A tyrosine at the end of a helix marked the binding site on the target, a HIT family protein from Oscillospiraceae. A second helix and nearby loops completed the surface. The binder was a nanobody, numbered sequentially along its chain. All structures and outcomes were computed predictions rather than measurements.

Target sequence: MKSAEPCMYCQEDNRLCELMLKVAKLDTSTVYLYRETSYPGRCVLAVNRHVHKLTELSEEERNGLFREVTLVAGAIISLYGPQHMNYLILGDKSPHLHVHLVPKYQDGKDWGSVFQMMPSPSKFLEDQEYSRQIALLRQELMGS

Starting nanobody: EVQLVESGGGLVQAGGSLRLSCVASGISLRNKLIAWYRQPPGNERDWVATIRLSKKYYADSVKGRFTVSRDNAKNTLYLQMNSLEPEDTATYYCWDVIRQIWGQGTLVTVSS

Structure prediction before any mutation:
């Protein structure tokens, strides 16, 4: 990894903001709502420490990460009602360890097949709608 | 084929109450994330309330005055509006969040 180019998850800069919006910072990871909305409720969890691989996590971090994946998936299921969740860890181009949580709907896109990382055509919401969904997700995560 | 149709709007005096209905056809509302929005004359739409299953969420401006509910047998969403104020004057819409389908709206006018 080149030391001169900063990680977008660590910097939380415009590169990250163009793809996703911060929902909440948890103990082990930070939760983001994905801007592209072909799979409504799609979130990303990025580990709070800059690590590249699952094998670099301590047992405590690994347990914390998957506890938080389960917590956030539960919030998505409660709020959006998907029929199934897909989970994906990649890192070829953005190695900072992160997990995609992708809700799937039986009458929605790609039911029964692999979801598209960047769907074409892309779908987006109005800014007010992102703010509202983030607020609802926070309420589900906080139990309020 | 999926439609949301709002009704129950009308003229009401301040302090009064009104119940709006949103009837769905082509889908069941049972497990759907459905929202009420309102658009005051000459202004942008504002979020009012959201419901899924038994969970209900409200904008601060209506909390304690408005109640959202669902009757699965009638495939109908309700918005009970109490203690109405002139600022509640708007066209009210129901909206299926996942399918991004809007109803046609029902006008509520609150006179002082």
């Amino acid at each position: 990894m080149k030391s001169a180019e900063p990680c977008m998850y660590c910097q939380e800069d415009n590169r990250l903001c163009e793809l996703m919006l911060k929902v909440a910072k948890l103990d082990t990871s930070t939760v983001y709502l994905y801007r592209e909305t072909s799979y409504p409720g799609r979130c990303v969890l990025a580990v709070n420490r800059h690590v590249h691989k699952l094998t670099e996590l301590s047992e405590e971090e690994r347990n914390g990460l998957f506890r938080e994946v389960t917590l956030v998936a539960g919030a998505i299921i409660s709020l959006y009602g998907p029929q199934h969740m897909n989970y994906l860890i990649l890192g070829d181009k953005s190695p900072h360890l992160h997990v995609h949580l992708v809700p799937k709907y039986q009458d929605g896109k790609d039911w029964g097949s692999v979801f598209q990382m960047m769907p074409s055509p892309s779908k987006f919401l109005e800014d007010q709608e992102y703010s509202r969904q983030i607020a609802l997700l926070r309420q589900e995560l906080m139990g309020s | 084929e999926v439609q949301l149709v709002e009704s129950g709007g009308g003229l009401v005096q301040a302090g009064g109450s009104l119940r709006l209905s949103c009837v769905a056809s082509g889908i069941s509302l049972r497990n759907k994330l459905i929202a009420w929005y309102r658009q005051p004359p000459g202004n942008e739409r504002d979020w009012v309330a959201t419901i899924r299953l038994s969970k209900k969420y409200y904008a601060d401006s209506v909390k304690g005055r408005f109640t959202v509910s669902r009757d699965n047998a009638k495939n109908t969403l309700y918005l009970q509006m109490n203690s109405l104020e002139p600022e509640d004057t708007a066209t009210y819409y129901c909206w299926d969040v996942i399918r991004q389908i809007w109803g046609q709206g029902t006008l509520v006018t609150v006179s002082s």

At the start, binder Leu33 in CDR1 rested against target Leu79 and Tyr80. In CDR2, Arg52 hydrogen-bonded to the backbone of target Ile77 and Ser78, Thr50 and Tyr57 met target Leu136, and Lys55 and Tyr57 engaged target Glu140. In CDR3, Ile98 lay against target Pro40, Tyr80 and Tyr105, and Arg99 paired with target Asp107. Framework residues Tyr37, Arg45 and Trp47 lined the second helix. Every substitution was made in the binder, and each candidate was built from and compared with the working design, the best so far.

Leu33Trp, Thr50Ile, Arg52Lys and Ile98Phe yielded a candidate predicted to grip the target far less firmly than the starting design. No reliable pose emerged. Three of the replaced residues had touched target Tyr80, so two new rings and a shorter basic side chain may have disturbed the fit there, although no single substitution could be blamed.

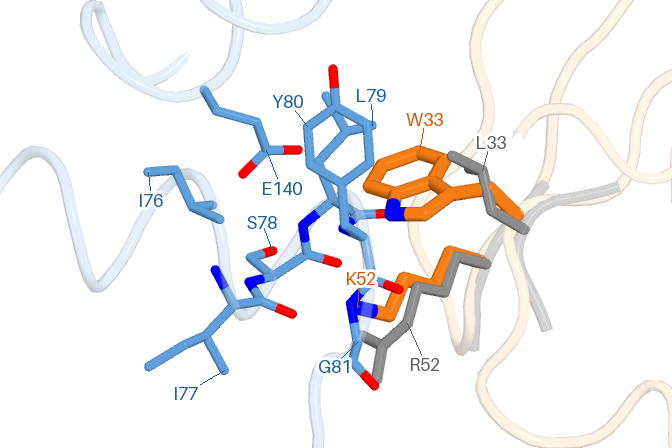
Arg52Lys and Leu33Trp overlaid on the starting pose near target Ser78, Leu79 and Tyr80, with old side chains gray, new ones orange and target residues blue. Dashes in these pictures mark polar contacts in a single prediction; some don't hold up in repeat predictions, and the text doesn't count them.

In silico, Arg52Tyr with the CDR3 substitutions Val97Gln and Arg99His lowered affinity. The candidate could not be placed with confidence. It lacked the arginines that had bonded to the target backbone and to target Asp107, either a possible cost, whereas binder Val97 had only grazed target Gln133.

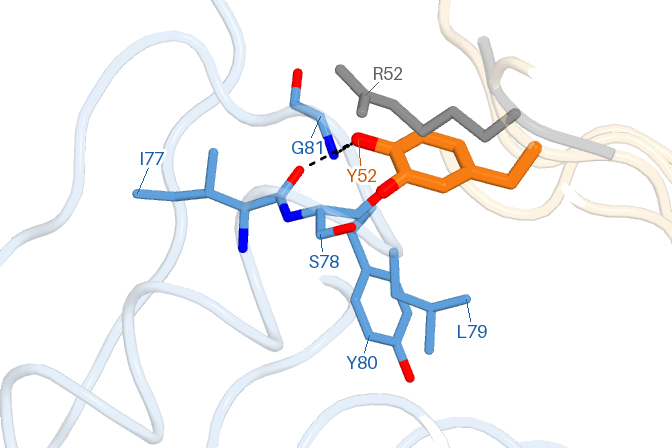
Arg52Tyr beside target residues Ile77 to Gly81.

For the candidate with Leu33Gln, Thr50Ile, Tyr57Trp and Arg99Trp, predicted binding deteriorated. Its contacts were uncertain. Glutamine put a polar amide where leucine had covered target Leu79 and Tyr80, and binder Trp57 lacked the hydroxyl with which tyrosine could bond to target Glu140. Either may have contributed.

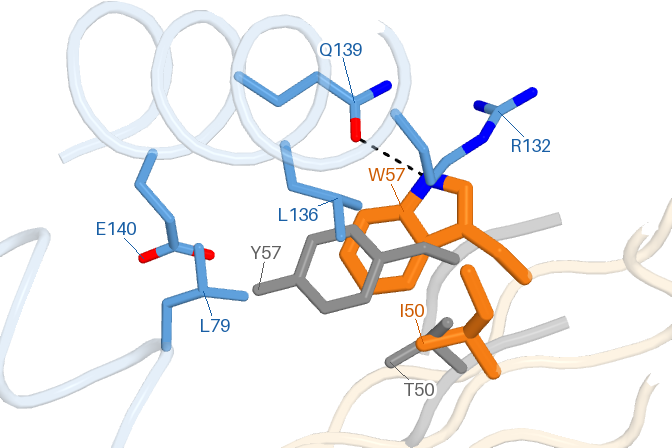
Tyr57Trp and Thr50Ile near target Leu79, Arg132, Leu136 and Glu140.

Leu33Val alone hurt modelled binding and left no dependable pose. Valine is hydrophobic like leucine but shorter and branched nearer the backbone, so it perhaps failed to reach target Leu79 and Tyr80.

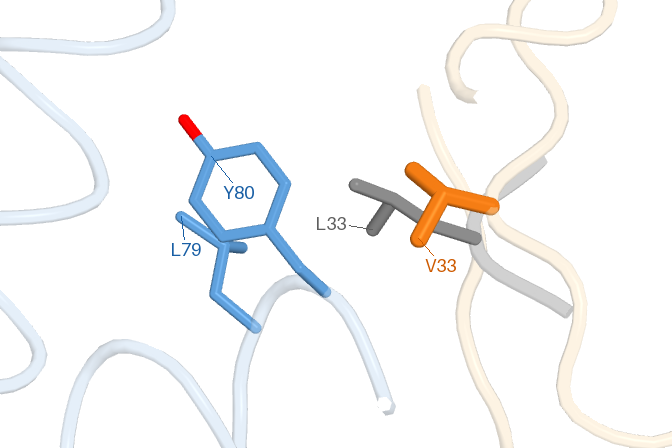
Leu33Val beside target Leu79 and Tyr80.

With Leu33Pro, Arg52Asn and Gln100Arg, the complex was expected to be far less stable, and its geometry was unresolved. Proline restricts the backbone, and asparagine has neither the reach nor the charge of arginine, so both may have loosened the hold around target Leu79. Binder Gln100, in CDR3, had only brushed target Thr37 and Leu125.

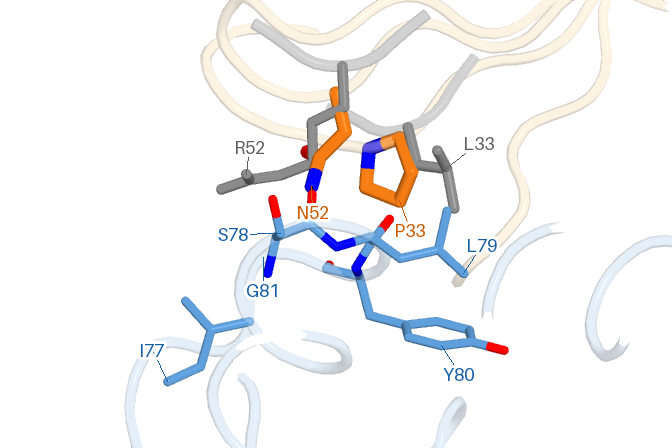
Arg52Asn and Leu33Pro alongside target Ile77 to Gly81.

Lys55Arg, Ile98Thr and Arg99Leu were together predicted to strengthen binding greatly, and this candidate became the working design. Binder Arg55 kept the salt bridge to target Glu140, and the smaller, more polar Thr98 still lay against target Pro40, Tyr80 and Tyr105. Binder Leu99 gave up the salt bridge to target Asp107, but binder Lys32 formed one instead, while binder Gln100 gained hydrogen bonds to the side chain and backbone of target Thr37. The new bonds thus came from unchanged residues, suggesting that the loops had settled differently. Which substitution was responsible remained open.

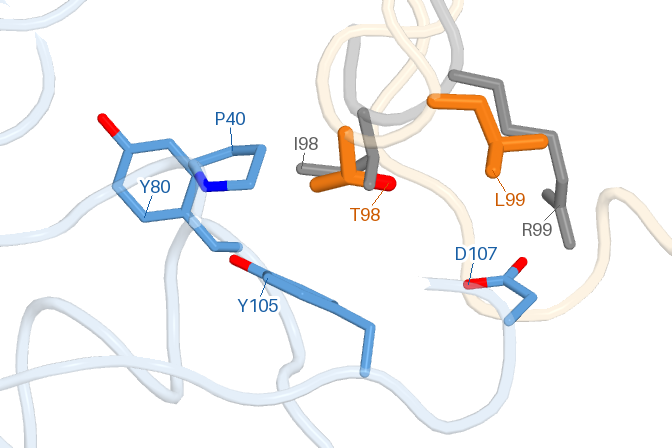
Ile98Thr and Arg99Leu with target Pro40, Tyr80, Tyr105 and Asp107.

Arg52Tyr, Val97Thr and Thr98Leu produced a binder with a much weaker computed grip than the new working design. No trustworthy pose was available to explain it. Tyrosine may have forfeited the bond from binder Arg52 to the backbone of target Ser78, or leucine may have crowded the space between target Pro40, Tyr80 and Tyr105.

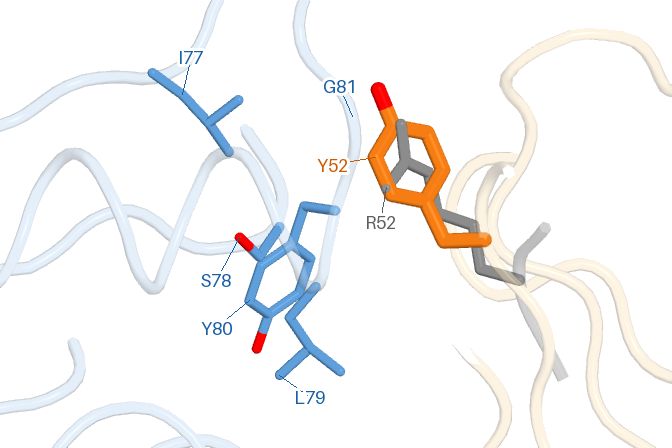
Arg52Tyr near target Ser78, Tyr80 and Gly81.

In silico, Leu33Phe on its own sharply lowered affinity. Leucine had rested on target Leu79 and Tyr80, but the ring could not be located reliably. An aromatic group is chemically reasonable beside those residues, and the contacts did not explain its failure in this background.

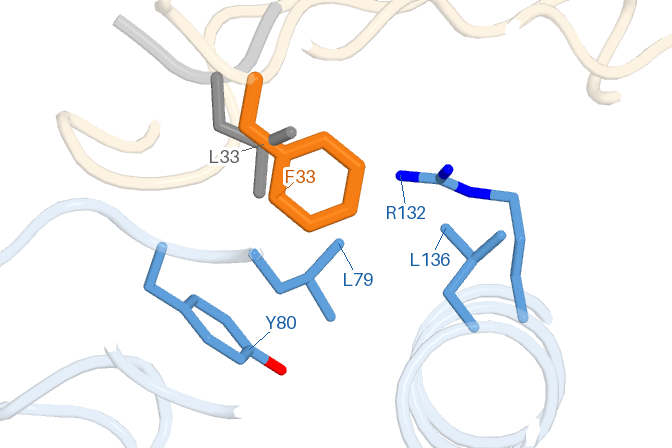
Leu33Phe with target Leu79, Tyr80, Arg132 and Leu136.

For the Val97Thr candidate, predicted binding improved, and the substitution was carried forward. Valine had merely skimmed the target, whereas threonine sat against target Tyr80 and Gln133 and hydrogen-bonded to target Arg132. Binder Thr50 also gained a hydrogen bond to that arginine, and binder Ala35 and Tyr37 closed against it. Threonine keeps the shape of valine while exchanging a methyl for a hydroxyl, which probably made it a better neighbour for the charged guanidinium group. Its earlier appearance in a poor combination had concealed this benefit.

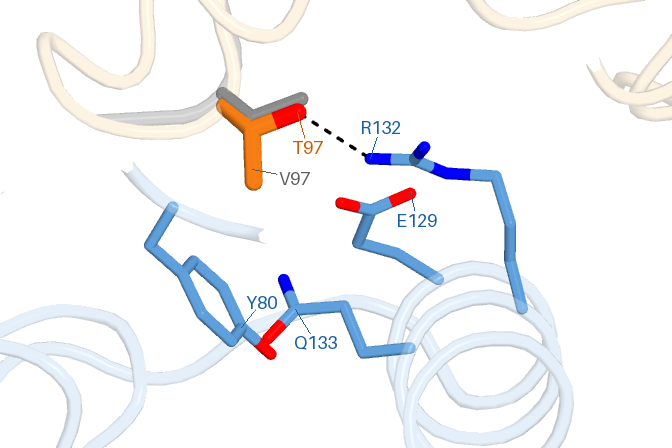
Val97Thr among target Tyr80, Glu129, Arg132 and Gln133.

The combination of Leu33Met, Arg52Gln, Tyr57Gln and Thr98Trp badly hurt modelled binding, and no clear arrangement was found. It removed binder Tyr57, which had covered target Leu136 and Gln139 and bonded to target Glu140. That loss, the missing arginine or the bulk of tryptophan in place of threonine could each have mattered.

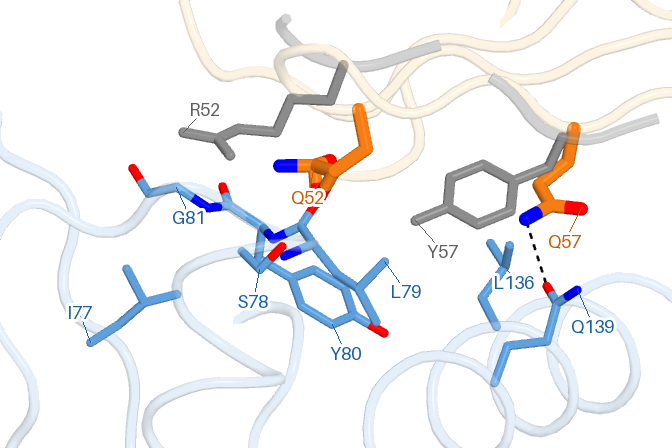
Arg52Gln and Tyr57Gln near target Ser78, Tyr80, Leu136 and Gln139.

Once the binder acquired Leu33Ala, Thr50Ile, Arg52Lys and Leu99Lys, the complex was predicted to be much less stable. The pose was indeterminate. Alanine offered little surface to target Leu79 and Tyr80, and isoleucine had no hydroxyl for target Arg132. Any attraction between binder Lys99 and target Asp107 was apparently insufficient to compensate.

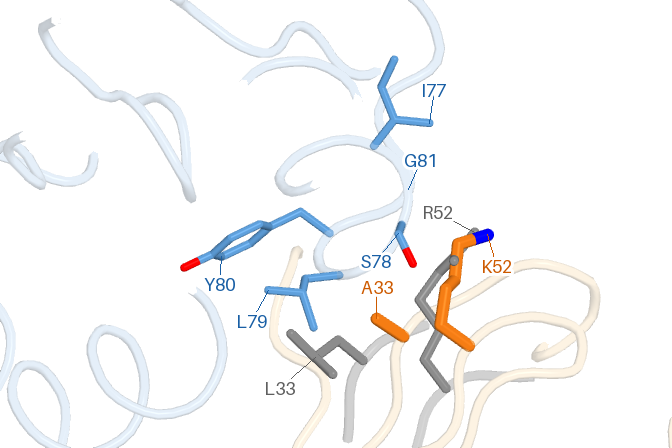
Arg52Lys and Leu33Ala beside target Ile77 to Gly81.

Ile27Tyr, Thr50Ile, Thr97Val and Leu99Ile were predicted to weaken binding severely. Both threonine hydrogen bonds to target Arg132 disappeared, and binder Ala35 and Tyr37 no longer packed against it. Binder Ile99 only grazed target Asp107, where leucine had made fuller contact, and Tyr27 in CDR1 found no lasting partner. Dismantling the contacts around the arginine was the likeliest cause, though it was not isolated.

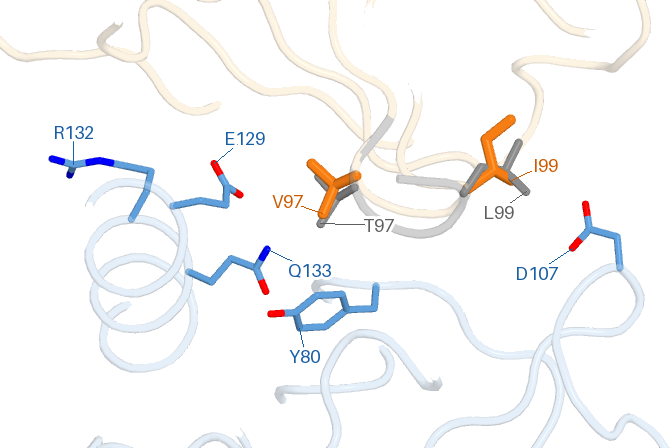
Thr97Val and Leu99Ile with target Tyr80, Asp107, Arg132 and Gln133.

Arg30Glu, Leu33Phe, Ile34Met and Ser54Glu yielded a binder predicted to grip more firmly, and all four entered the working design. Binder Phe33 retained contact with target Leu79 and Tyr80 and also reached target Arg132 and Leu136, spanning both helices. Positions 30 and 34 in CDR1 and 54 in CDR2 made no steady target contact before or after. Binder Tyr37 shifted its packing from target Arg132 to Glu129, and binder Arg45 gained a salt bridge to target Glu126. Meanwhile, binder Lys32 lost its bridge to target Asp107, and binder Thr50 its packing against target Leu136. Since Leu33Phe alone had fared very poorly, the ring's fit probably depended on binder Thr97, the accompanying substitutions, or both.

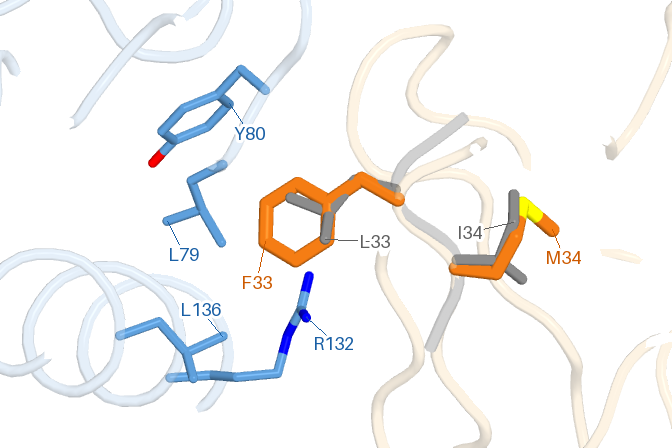
Leu33Phe and Ile34Met with target Leu79, Tyr80, Arg132 and Leu136.

In silico, Arg52Ile, Tyr57Gly and Leu99Tyr greatly reduced affinity, with no convincing pose. In the working design, Arg52 bonded to the backbone of target Ile77, Ser78 and Leu79, which an isoleucine side chain cannot do. Glycine presumably also left target Leu136 and Gln139 less covered.

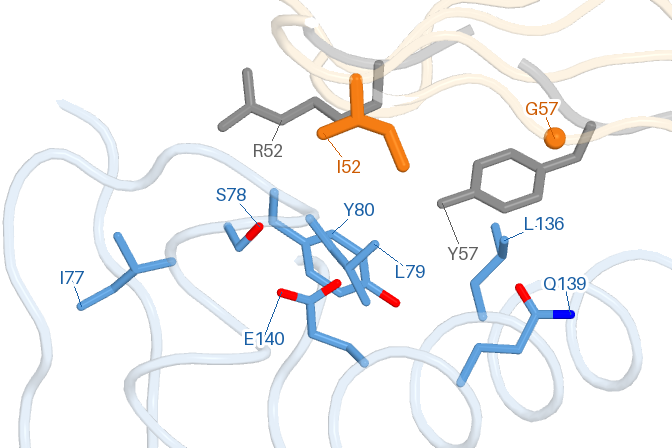
Arg52Ile and Tyr57Gly near target Ile77, Ser78, Leu79, Leu136 and Gln139.

For the Leu99Phe candidate, computed binding deteriorated steeply. Leucine was by then only lightly touching target Asp107, and the new pose was uncertain, so the contacts offered no explanation. A rigid ring may have been hard to accommodate in this part of CDR3.

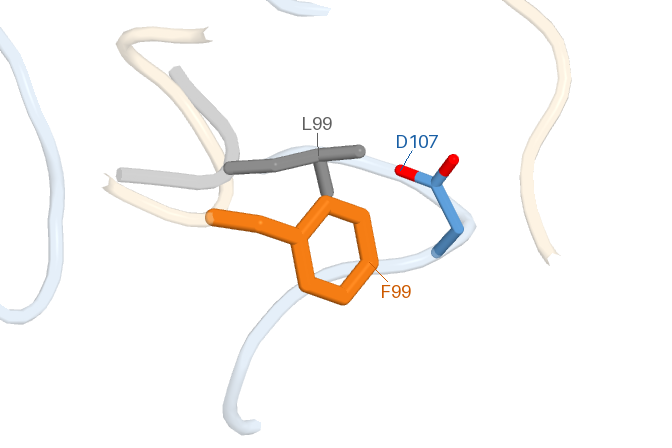
Leu99Phe beside target Asp107.

Together, the CDR2 substitutions Thr50Ala, Arg52Lys and Leu53Val greatly hurt predicted binding. Alanine lost the hydrogen bond to target Arg132. Lysine still touched target Leu79 but made none of arginine's backbone bonds, suggesting that positive charge alone was not enough. Valine lost a marginal contact with target Ser78. A regained bond between binder Tyr57 and target Glu140 did not offset these changes.

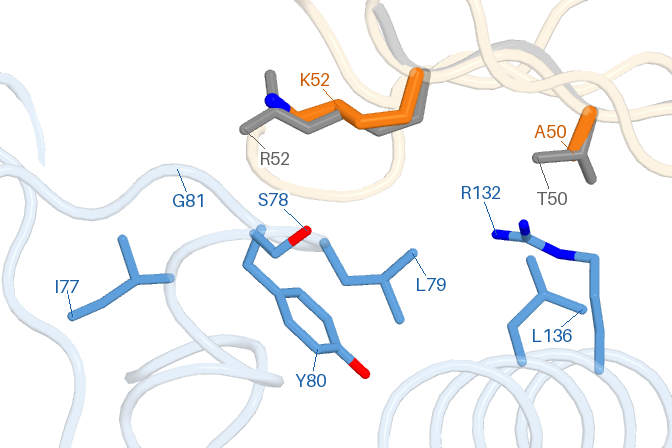
Arg52Lys and Thr50Ala with target Ile77 to Gly81, Arg132 and Leu136.

With Thr98Val, the complex was expected to be about as stable as before, and the working design kept threonine. Both side chains lay against target Tyr80 and Tyr105. In contrast to binder position 97, compact shape seemed to matter here more than the hydroxyl.

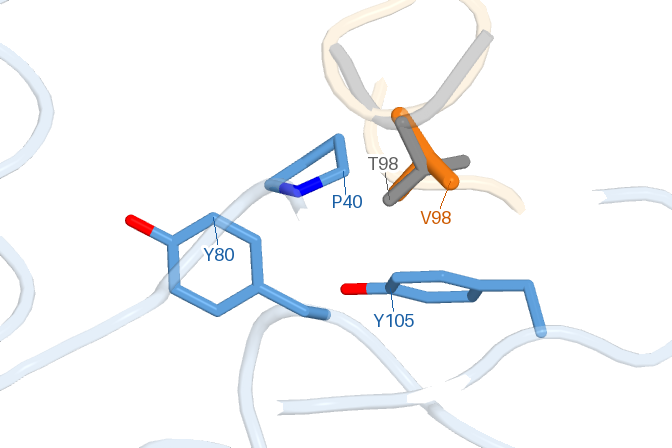
Thr98Val among target Pro40, Tyr80 and Tyr105.

The best design overall carried Arg30Glu, Leu33Phe, Ile34Met, Ser54Glu, Lys55Arg, Val97Thr, Ile98Thr and Arg99Leu. It was predicted to bind far better than the starting nanobody, with a confidently modelled interface.

Final sequence: EVQLVESGGGLVQAGGSLRLSCVASGISLENKFMAWYRQPPGNERDWVATIRLERKYYADSVKGRFTVSRDNAKNTLYLQMNSLEPEDTATYYCWDTTLQIWGQGTLVTVSS

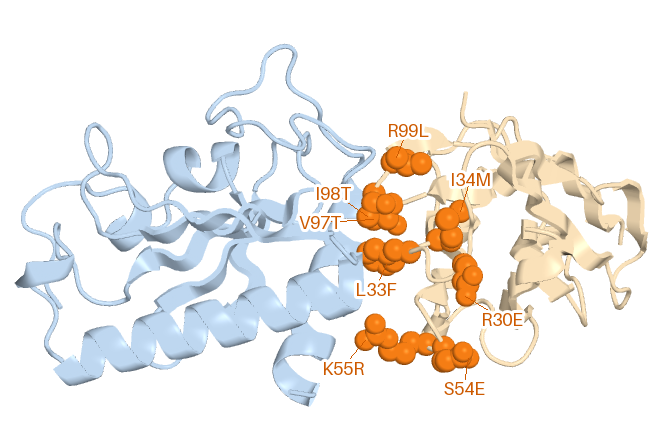
The whole final complex, with the target pale blue, the binder pale orange and side chains that differ from the start as orange spheres.

The predictions favored a binder that surrounded target Arg132, with threonine hydroxyls at positions 50 and 97 for hydrogen bonding and Phe33, Ala35 and Trp47 for packing. Only Thr97 had its benefit isolated. Phe33 linked this patch to target Leu79 and Tyr80 but was tolerated only in the later background, and shortening the original leucine to valine was unfavorable. At the helix end formed by target Ile77 to Leu79, the predictions favored binder Arg52, a long side chain with several hydrogen-bond donors. Every candidate that replaced it did worse, although each also carried other substitutions.

Around this core, the preferred binder had a basic residue at 55 for target Glu140, tyrosine at 57 over target Leu136 and Gln139, compact threonine or valine at 98 against target Tyr80 and Tyr105, and Gln100 bonded to target Thr37. Binder Tyr37, Arg45, Asp46 and Trp95 held the target stretch from Leu125 to Glu129 but were never varied. The predictions argued against phenylalanine at binder position 99 and, less directly, against bulky residues at 98, replacing Arg52 or Tyr57, and removing the hydroxyls that faced target Arg132.